Antibody design against a hydrophobic patch on a mycobacterial adhesin

A phenylalanine, set on a strand among valines and a tryptophan, marked the site on the target, the adhesin/hemolysin of Mycolicibacterium smegmatis. The binder was an antibody Fv, with residues numbered sequentially along VH and VL. All structures and outcomes described here came from computation, and none from experiment.

Target: MDPSNVNNGGKWQAWQQIGYDVDSEVGRQSAASDVVAQIQSQLGSTPAEALPATKWGDRFQVNVPISGPSGDGTLVTVWQVENGVPRMITNFLKVWK

Starting Fv: VH: EVKLVESGGGLVKPGGSLKLSCAASGFTLEKLYMSWVRQTPEKRLEWVVSIKLGEKPKYLDSVKGRFTVSRDNARNILYLQMTSLRSEDTAMYFCAREVLRILLFYFVMDVWGAGTSVTVSS VL: DVLMTQTPLSLPVSLGDQASISCRSSQTLVKNNNYNAVDWFLQKPGQSPKLLIYKTSNRYSGVPDRFSGSGSGTDFTLKISRVEAEDLGVYYCFQRGTDTNTFGGGTKLEIK

Structure prediction before any mutation:
Amino acid sequence: MDPSNVNNGGKWQAWQQIGYDVDSEVGRQSAASDVVAQIQSQLGSTPAEALPATKWGDRFQVNVPISGPSGDGTLVTVWQVENGVPRMITNFLKVWK
Amino acid sequence: EVKLVESGGGLVKPGGSLKLSCAASGFTLEKLYMSWVRQTPEKRLEWVVSIKLGEKPKYLDSVKGRFTVSRDNARNILYLQMTSLRSEDTAMYFCAREVLRILLFYFVMDVWGAGTSVTVSS
Amino acid sequence: DVLMTQTPLSLPVSLGDQASISCRSSQTLVKNNNYNAVDWFLQKPGQSPKLLIYKTSNRYSGVPDRFSGSGSGTDFTLKISRVEAEDLGVYYCFQRGTDTNTFGGGTKLEIK
């Protein structure tokens, strides 16, 4: 699992809504570590959904449940597959009230 | 809860037709790959057909031209239209969903229905 | 077409025994989207098949660690370290091919 694939540009608001401390460097590092651990524990067992292909090949979406300190969300991950090798190309967190 | 329920089986004469249904709940059938698998009276399992987004279905050679898989995405139902039925088509018919394990890039049939029985007899 | 041959056809055991089931394919599948691997299913009486092992050696969710799979090329093995009553039934291996997919003939695990 690649921690650099967790998108935090302009999108920290959703992470804050489920209780992560996004305002300090220590808080952001702690959040990233926790989220990566949850992704690693669940990604291999979470079914992937097919998306329309692109000129670079097949794409899939994997929806990973995330439990934050004060709420839950769904990390939507989108994967590009080339020669049988998956690569995450984007992600974003969806939060329910 | 993820669930598949087959229906439409029965007794039919050779040369006859049946249309099997597989109702899916707990997931969107259109977004996943689906298969029909049958089990003969001798307990042999045979893969019959798979349907995948954006691709033509792939069929077991012995049913090609006689069976047609289709789906109604609005109702979340998978179908198997069977025609020109033969005695060797007698089996319990299961539908199964196929999910991709993204890290291994490997498809698995992880959830099966309970099956519907088809008997082709004179 | 790939032929999958399982041995033995019937495997009588006492509870607590170690069990070993073999699956052999008639050819190695070597194509771009080919999986040179097998899945293992258990079918208990009156039930549909249940996934145990996928891609040769990966246990599916909820499958006890007494089940293990191994193999490569054309030879694959499912092992049960200590057979329990809930493990009885018919085991099937399964392999995906280029155009078709094939199950083995089954191995019935039963009490002596």
């Amino acid at each position: 699992m690649d921690p650099s694939n967790v998108n935090n540009g302009g999108k920290w608001q959703a992470w804050q809504q489920i209780g992560y401390d996004v305002d300090s460097e220590v808080g952001r590092q702690s959040a990233a570590s926790d989220v990566v651990a949850q992704i690693q524990s669940q990604l291999g067992s979470t079914p992937a959904e097919a998306l329309p292909a692109t000129k670079w090949g097949d794409r899939f979406q994997v929806n990973v449940p995330i439990s934050g300190p004060s709420g839950d969300g769904t990390l939507v991950t989108v994967w590009q597959v080339e020669n049988g090798v998956p690569r995450m190309i984007t992600n974003f967190l969806k939060v329910w009230k | 809860e993820v669930k598949l329920v087959e229906s439409g089986g029965g007794l039919v004469k050779p040369g006859g037709s049946l249309k099997l249904s597989c109702a899916a709940s707990g997931f969107t059938l259109e977004k996943l790959y689906m298969s029909w698998v049958r089990q003969t009276p001798e307990k042999r399992l045979e893969w019959v057909v798979s349907i995948k987004l954006g691709e033509k279905p792939k069929y077991l050679d012995s049913v090609k031209g006689r069976f047609t898989v289709s789906r109604d995405n609005a109702r979340n139902i998978l179908y198997l239209q069977m025609t020109s039925l033969r005695s060797e088509d007698t089996a319990m018919y299961f539908c199964a969903r196929e999910v991709l394990r993204i890290l291994l890039f490997y498809f698995v049939m992880d959830v099966w229905g309970a099956g519907t029985s088809v008997t082709v007899s004179s | 077409d790939v032929l999958m041959t399982q041995t033995p056809l019937s495997l009588p055991v006492s509870l607590g025994d170690q069990a070993s089931i073999s699956c052999r394919s008639s050819q190695t599948l070597v194509k771009n989207n080919n999986y040179n691997a097998v899945d293992w299913f258990l079918q208990k009486p009156g039930q549909s098949p249940k996934l145990l092992i996928y891609k040769t050696s990966n246990r599916y969710s909820g499958v006890p660690d007494r089940f293990s799979g191994s193999g490569s090329g054309t030879d694959f093995t499912l092992k049960i370290s200590r057979v329990e009553a809930e493990d009885l039934g018919v085991y099937y291996c399964f392999q995906r091919g280029t155009d078709t997919n094939t199950f083995g003939g089954g191995t019935k695990l039963e009490i002596k």

At the start, VH CDR-H3 covered the target's F60, V62, W79, V81 and P86 and ran along its loop from L43 to A48. CDR-H1 and CDR-H2 met target E49 and A50. Each design was built from, and compared with, the best so far, called the reference.

1. VH Y33L+I102V made the modelled interaction much weaker. VH Y33 had only grazed target A50 and F60, whereas I102 had nestled among target L43, F60, V62, W79 and P86. Valine is one carbon shorter and may have underfilled that pocket, but the variant gave no reliable pose to inspect.

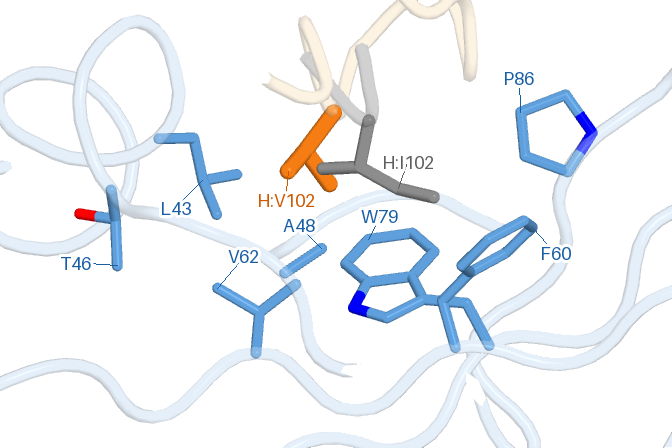
VH I102V beside target L43, F60, V62, W79 and P86, with the old side chain gray, the new one orange and target residues blue. Here and below, any dashes link polar atoms that lie close in one sampled model; only those that persist from model to model count as bonds in the text.

2. With VH V99H+F105I, the modelled interaction weakened sharply and the Fv could not be placed with confidence. VH V99 had rested on target P47, and F105 on target F60, V81 and G84. Either a larger, more polar histidine or the loss of a broad aromatic face could have spoiled these nonpolar contacts.

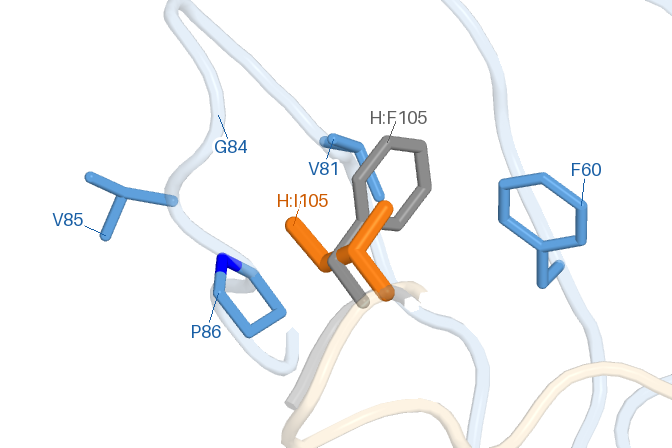
VH F105I with target F60, V81, G84 and P86.

3. VH L100D+I102L also left the modelled interaction far weaker, with no dependable pose. VH L100 had lain against target A48 and F60 and formed a backbone hydrogen bond with A48. Aspartate there would probably pay to shed its water, while leucine at VH 102 offered the pocket the same volume with different branching.

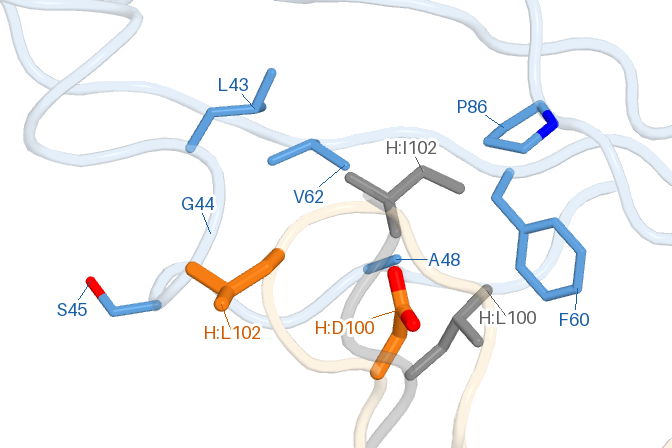
VH L100D+I102L laid onto the reference pose, near target L43, A48, F60, V62 and P86.

4. VH L103Y+F105S weakened the modelled interaction greatly. VH L103 had touched target L43 and G44, and no trustworthy pose emerged for the tyrosine. Serine is too small and polar to cover target V81 and G84 as VH F105 had, a plausible cause, although added bulk at VH 103 was another.

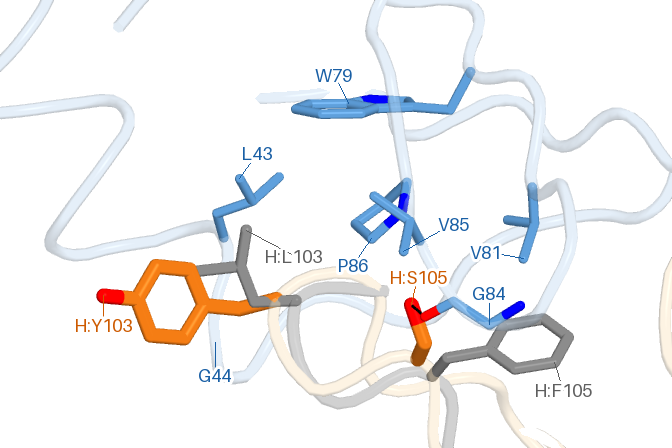
VH L103Y+F105S with target L43, G44, W79, V81 and G84.

5. VH K31R+R101Y strengthened the modelled interaction and became the reference. VH R101 had touched target S45 and hydrogen-bonded to the backbone of G44 and S45; tyrosine instead lay along S45, T46 and P47. VH R31 kept the contact with target E49 and the backbone bond to A50, though the salt bridge to E49 was absent from this model, as was the contact of VH L53 with A50. Wider coverage of the loop may have outweighed these losses.

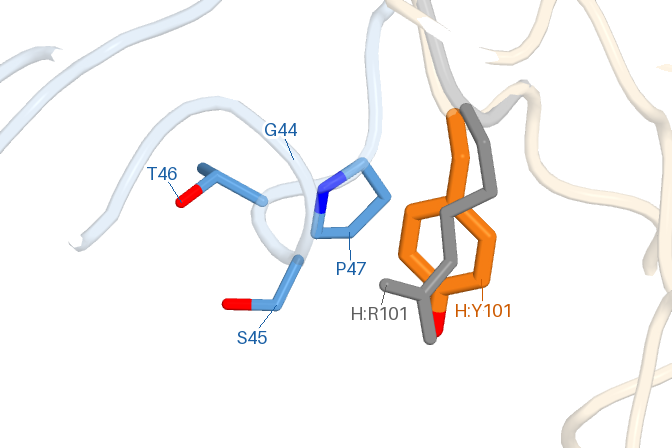
VH R101Y with target G44, S45, T46 and P47.

6. Under VH L103G + VL N33D, the modelled interaction became much weaker and the pose uncertain. Glycine removed the side chain that had met target L43 and G44, and may have made CDR-H3 more flexible. VL N33 had made no consistent target contact, so the VH substitution was the likelier cause.

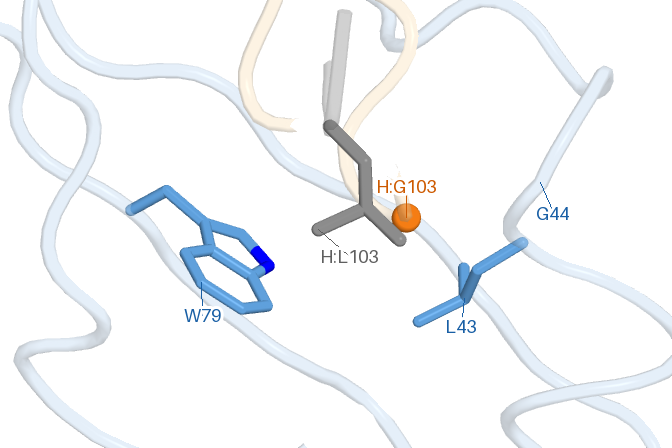
VH L103G with target L43, G44 and W79.

7. VH R31V+I102V gave a far weaker modelled interaction and no credible pose. Valine at VH 31 could still have offered its backbone to target A50, but lacked the reach and charge that suit E49. I102V had now accompanied large losses with different partners, strengthening the suspicion that the pocket needed the full isoleucine.

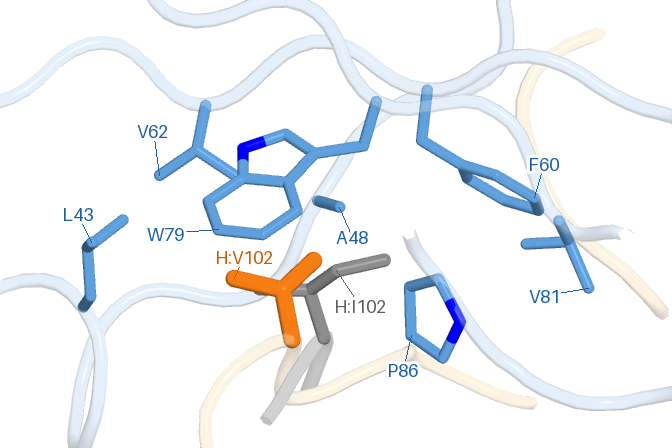
VH I102V with target L43, F60, V62, W79 and P86.

8. The modelled interaction got weaker with VH Y101R + VL N33D. Arginine recovered its hydrogen bonds to the backbone of target G44 and S45 but gave up T46 and P47. VH E55 also moved away from the like-charged target D58, without rescuing the design. As VL 33 stayed clear of the target, the result suggested that a ring at VH 101 was worth more than those bonds.

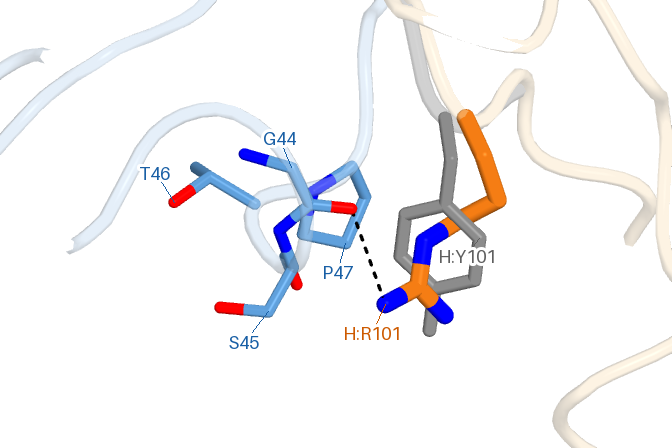
VH Y101R with target G44, S45, T46 and P47.

9. VH E55G+Y101F left the modelled interaction about as strong, and the reference stayed. Phenylalanine touched only target S45, glycine removed the acid near target D58, and VH L53 gained contact with target A50 and L51. The tyrosine hydroxyl may have been dispensable, or gains and losses may have cancelled.

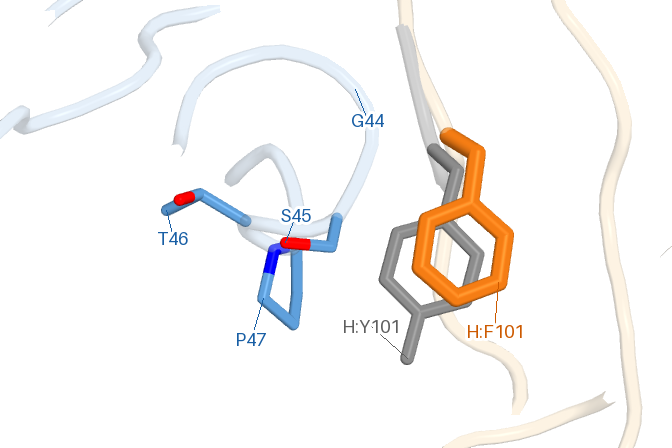
VH Y101F with target G44, S45, T46 and P47.

10. VH L103I+F105Y produced a stronger modelled interaction and was carried forward. Isoleucine met target L43 and G44 just as leucine had. VH F105 had touched target V81 and G84 in the reference, and tyrosine reached F60 as well. That extra contact may have helped, but it came and went in later models, and neither substitution was tested alone.

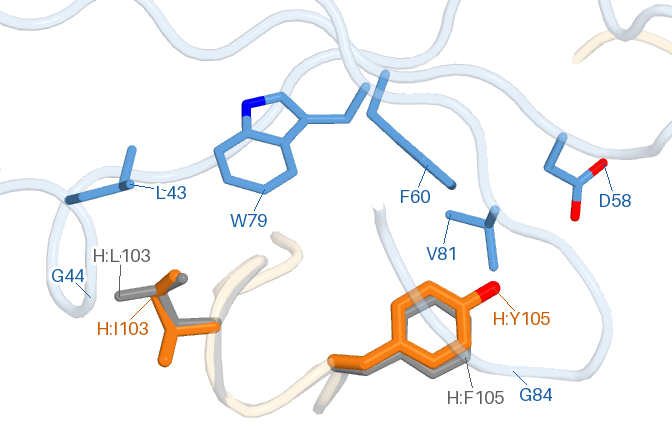
VH L103I+F105Y with target L43, G44, F60, V81 and G84.

11. After VH I102L+F107Y, the modelled interaction was much weaker. Leucine still sat among target F60, V62, W79 and P86, but touched A48 in place of L43. Tyrosine at VH 107 lost the phenylalanine's contact with target F60. Even conservative substitutions seemed able to disturb the fit around this ring.

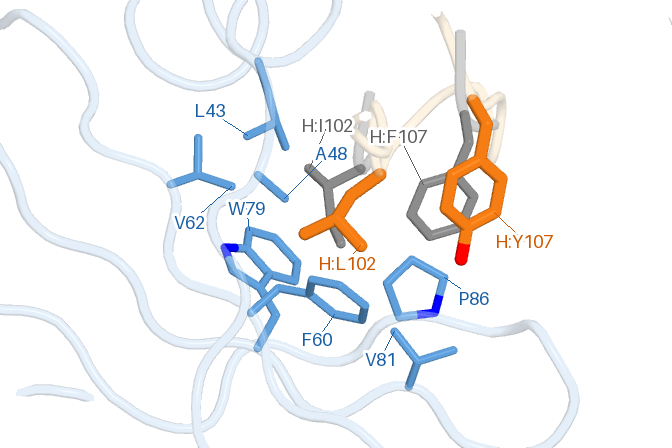
VH I102L+F107Y with target L43, A48, F60, V62, W79 and P86.

12. VH L53V+L100W cost the modelled interaction much of its strength, and no pose could be trusted. Valine shortened the side chain that had reached target A50 and L51. Tryptophan was probably too bulky for the space VH L100 had occupied between target A48 and F60.

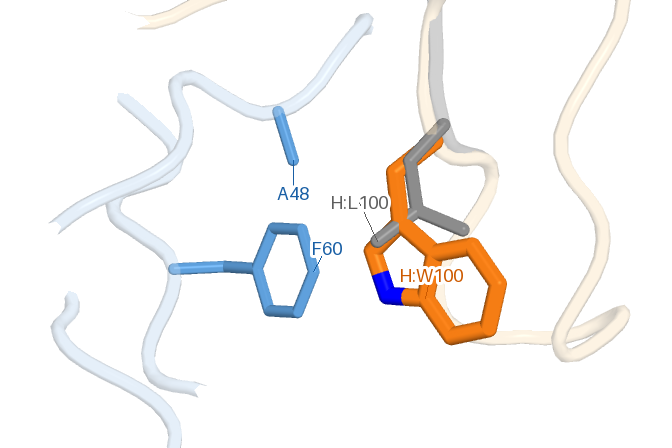
VH L100W with target A48 and F60.

13. With VH L32Y + VL T98P the modelled interaction grew stronger, making this the new reference. VH L32 had only brushed target A48 and E49, whereas tyrosine settled against E49, perhaps because a ring can lie along the carbons of a glutamate. VL 98 had no lasting target contact before or after, so any contribution from proline was not explained by contacts.

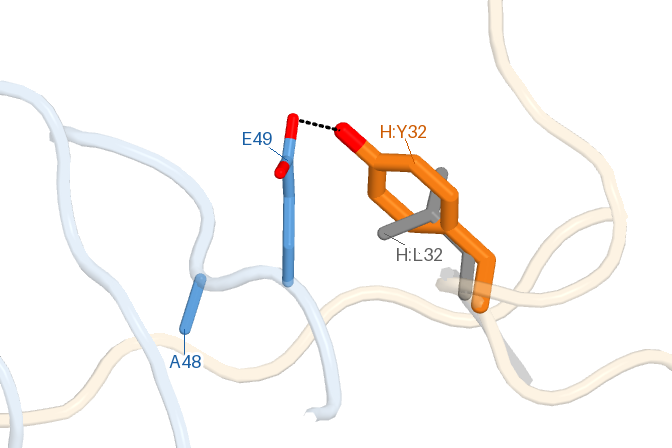
VH L32Y with target A48 and E49.

14. VH L100R+I103V made the modelled interaction far weaker. Arginine kept the backbone bond to target A48 and the contact with F60, but no longer packed against A48. Valine held target L43 and exchanged G44 for M1. VH I102 lost target L43 and VH Y105 lost V81, suggesting a looser CDR-H3 fit that a new hydrogen bond from VL Y54 to the target G44 backbone did not offset.

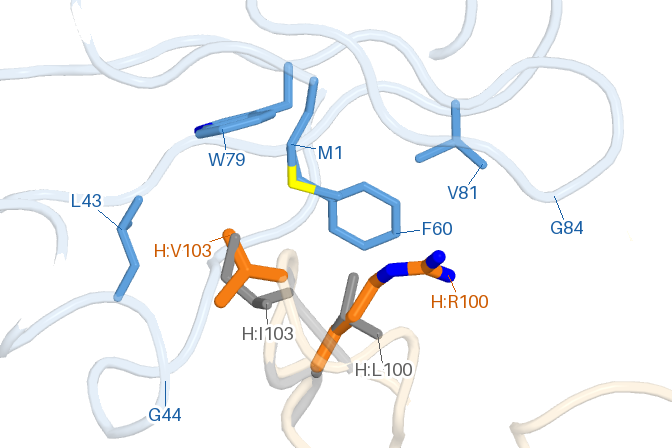
VH L100R+I103V with target M1, L43, G44, F60 and V81.

15. A much weaker modelled interaction followed VH E55K+I102Y, and the pose was unresolved. Lysine should in principle have suited target D58 better than glutamate did. The likelier difficulty was tyrosine at VH 102, which brought a large ring and a hydroxyl to a nonpolar pocket.

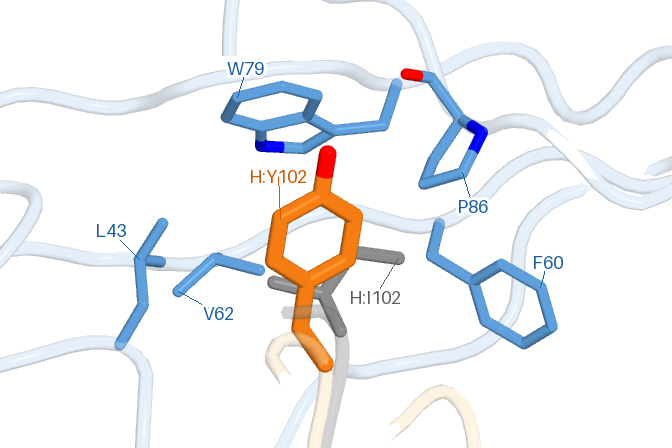
VH I102Y with target L43, F60, V62, W79 and P86.

16. VH E55N+L100V scarcely changed the strength of the modelled interaction and was not kept. Valine retained the backbone bond to target A48 and the contact with F60, while losing the packing on A48. Asparagine only skimmed target D58, which now formed a salt bridge with VH K52. VH Y33 also gained target A50, and VH Y105 gained F60, so several gains may have balanced the smaller side chain.

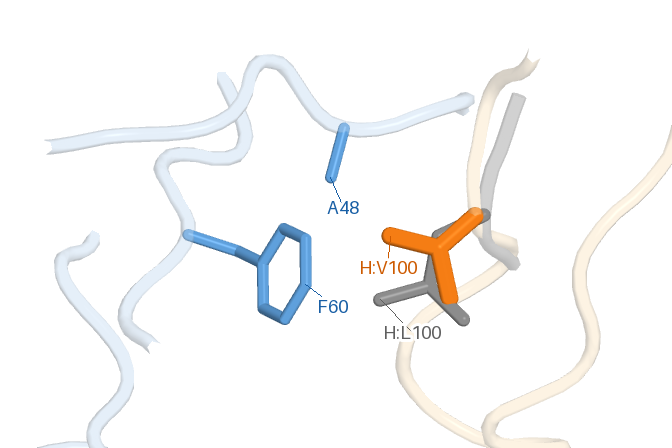
VH L100V with target A48 and F60.

17. VH Y32E+I103L weakened the modelled interaction. Leucine kept target L43 and G44 and added W79. Glutamate, however, left target E49 and only grazed A50, while VH R31 shifted onto A50 and P52, losing its backbone bond to A50 and the salt bridge to E49 seen in this reference. Repulsion between the glutamates plausibly displaced CDR-H1.

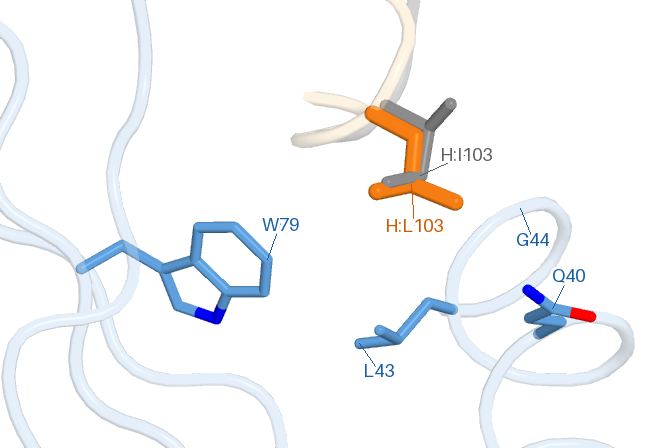
VH I103L with target Q40, L43, G44 and W79.

18. With VH I102F+F107Y, the modelled interaction weakened greatly and no convincing pose remained. Phenylalanine is hydrophobic, but was probably the wrong size and shape for the pocket that held VH I102. F107Y again altered a partner of target F60, so the separate costs stayed unknown.

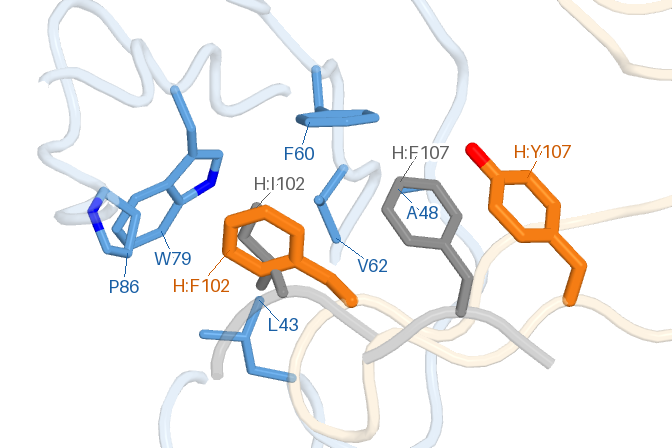
VH I102F+F107Y with target L43, A48, F60, V62, W79 and P86.

Design 13 was the best overall, carrying VH K31R+L32Y+R101Y+L103I+F105Y and VL T98P. Its modelled interaction was much stronger than that of the starting Fv, and its interface was predicted with moderate confidence.

Final Fv: VH: EVKLVESGGGLVKPGGSLKLSCAASGFTLERYYMSWVRQTPEKRLEWVVSIKLGEKPKYLDSVKGRFTVSRDNARNILYLQMTSLRSEDTAMYFCAREVLYIILYYFVMDVWGAGTSVTVSS VL: DVLMTQTPLSLPVSLGDQASISCRSSQTLVKNNNYNAVDWFLQKPGQSPKLLIYKTSNRYSGVPDRFSGSGSGTDFTLKISRVEAEDLGVYYCFQRGPDTNTFGGGTKLEIK

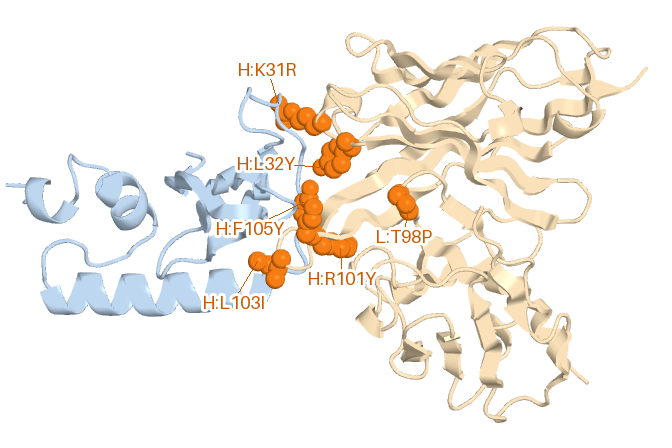
The final complex, with the target pale blue, the Fv pale orange and side chains that differ from the start as orange spheres.

The predictions favored a closely fitted, hydrophobic CDR-H3, although substitutions always came in pairs, so preferences at single positions remained inferences. At its center was isoleucine at VH 102, among target L43, F60, V62, W79 and P86; every design replacing it had a much weaker modelled interaction. Around it, the models favored leucine or possibly valine at VH 100 for target A48 and F60, isoleucine or leucine at VH 103 for L43 and G44, and phenylalanine at VH 107 for F60. Aromatic rings suited VH 105, over target V81 and G84, and VH 101, along S45 to P47.

At the rim, the predictions favored a basic residue at VH 31 and tyrosine at VH 32 beside target E49, while removing the acid at VH 55 brought no clear gain. They argued against charge or great bulk at VH 100, an acid at VH 32, shrinking VH 103, losing the ring at VH 105, and reshaping the side chain at VH 102.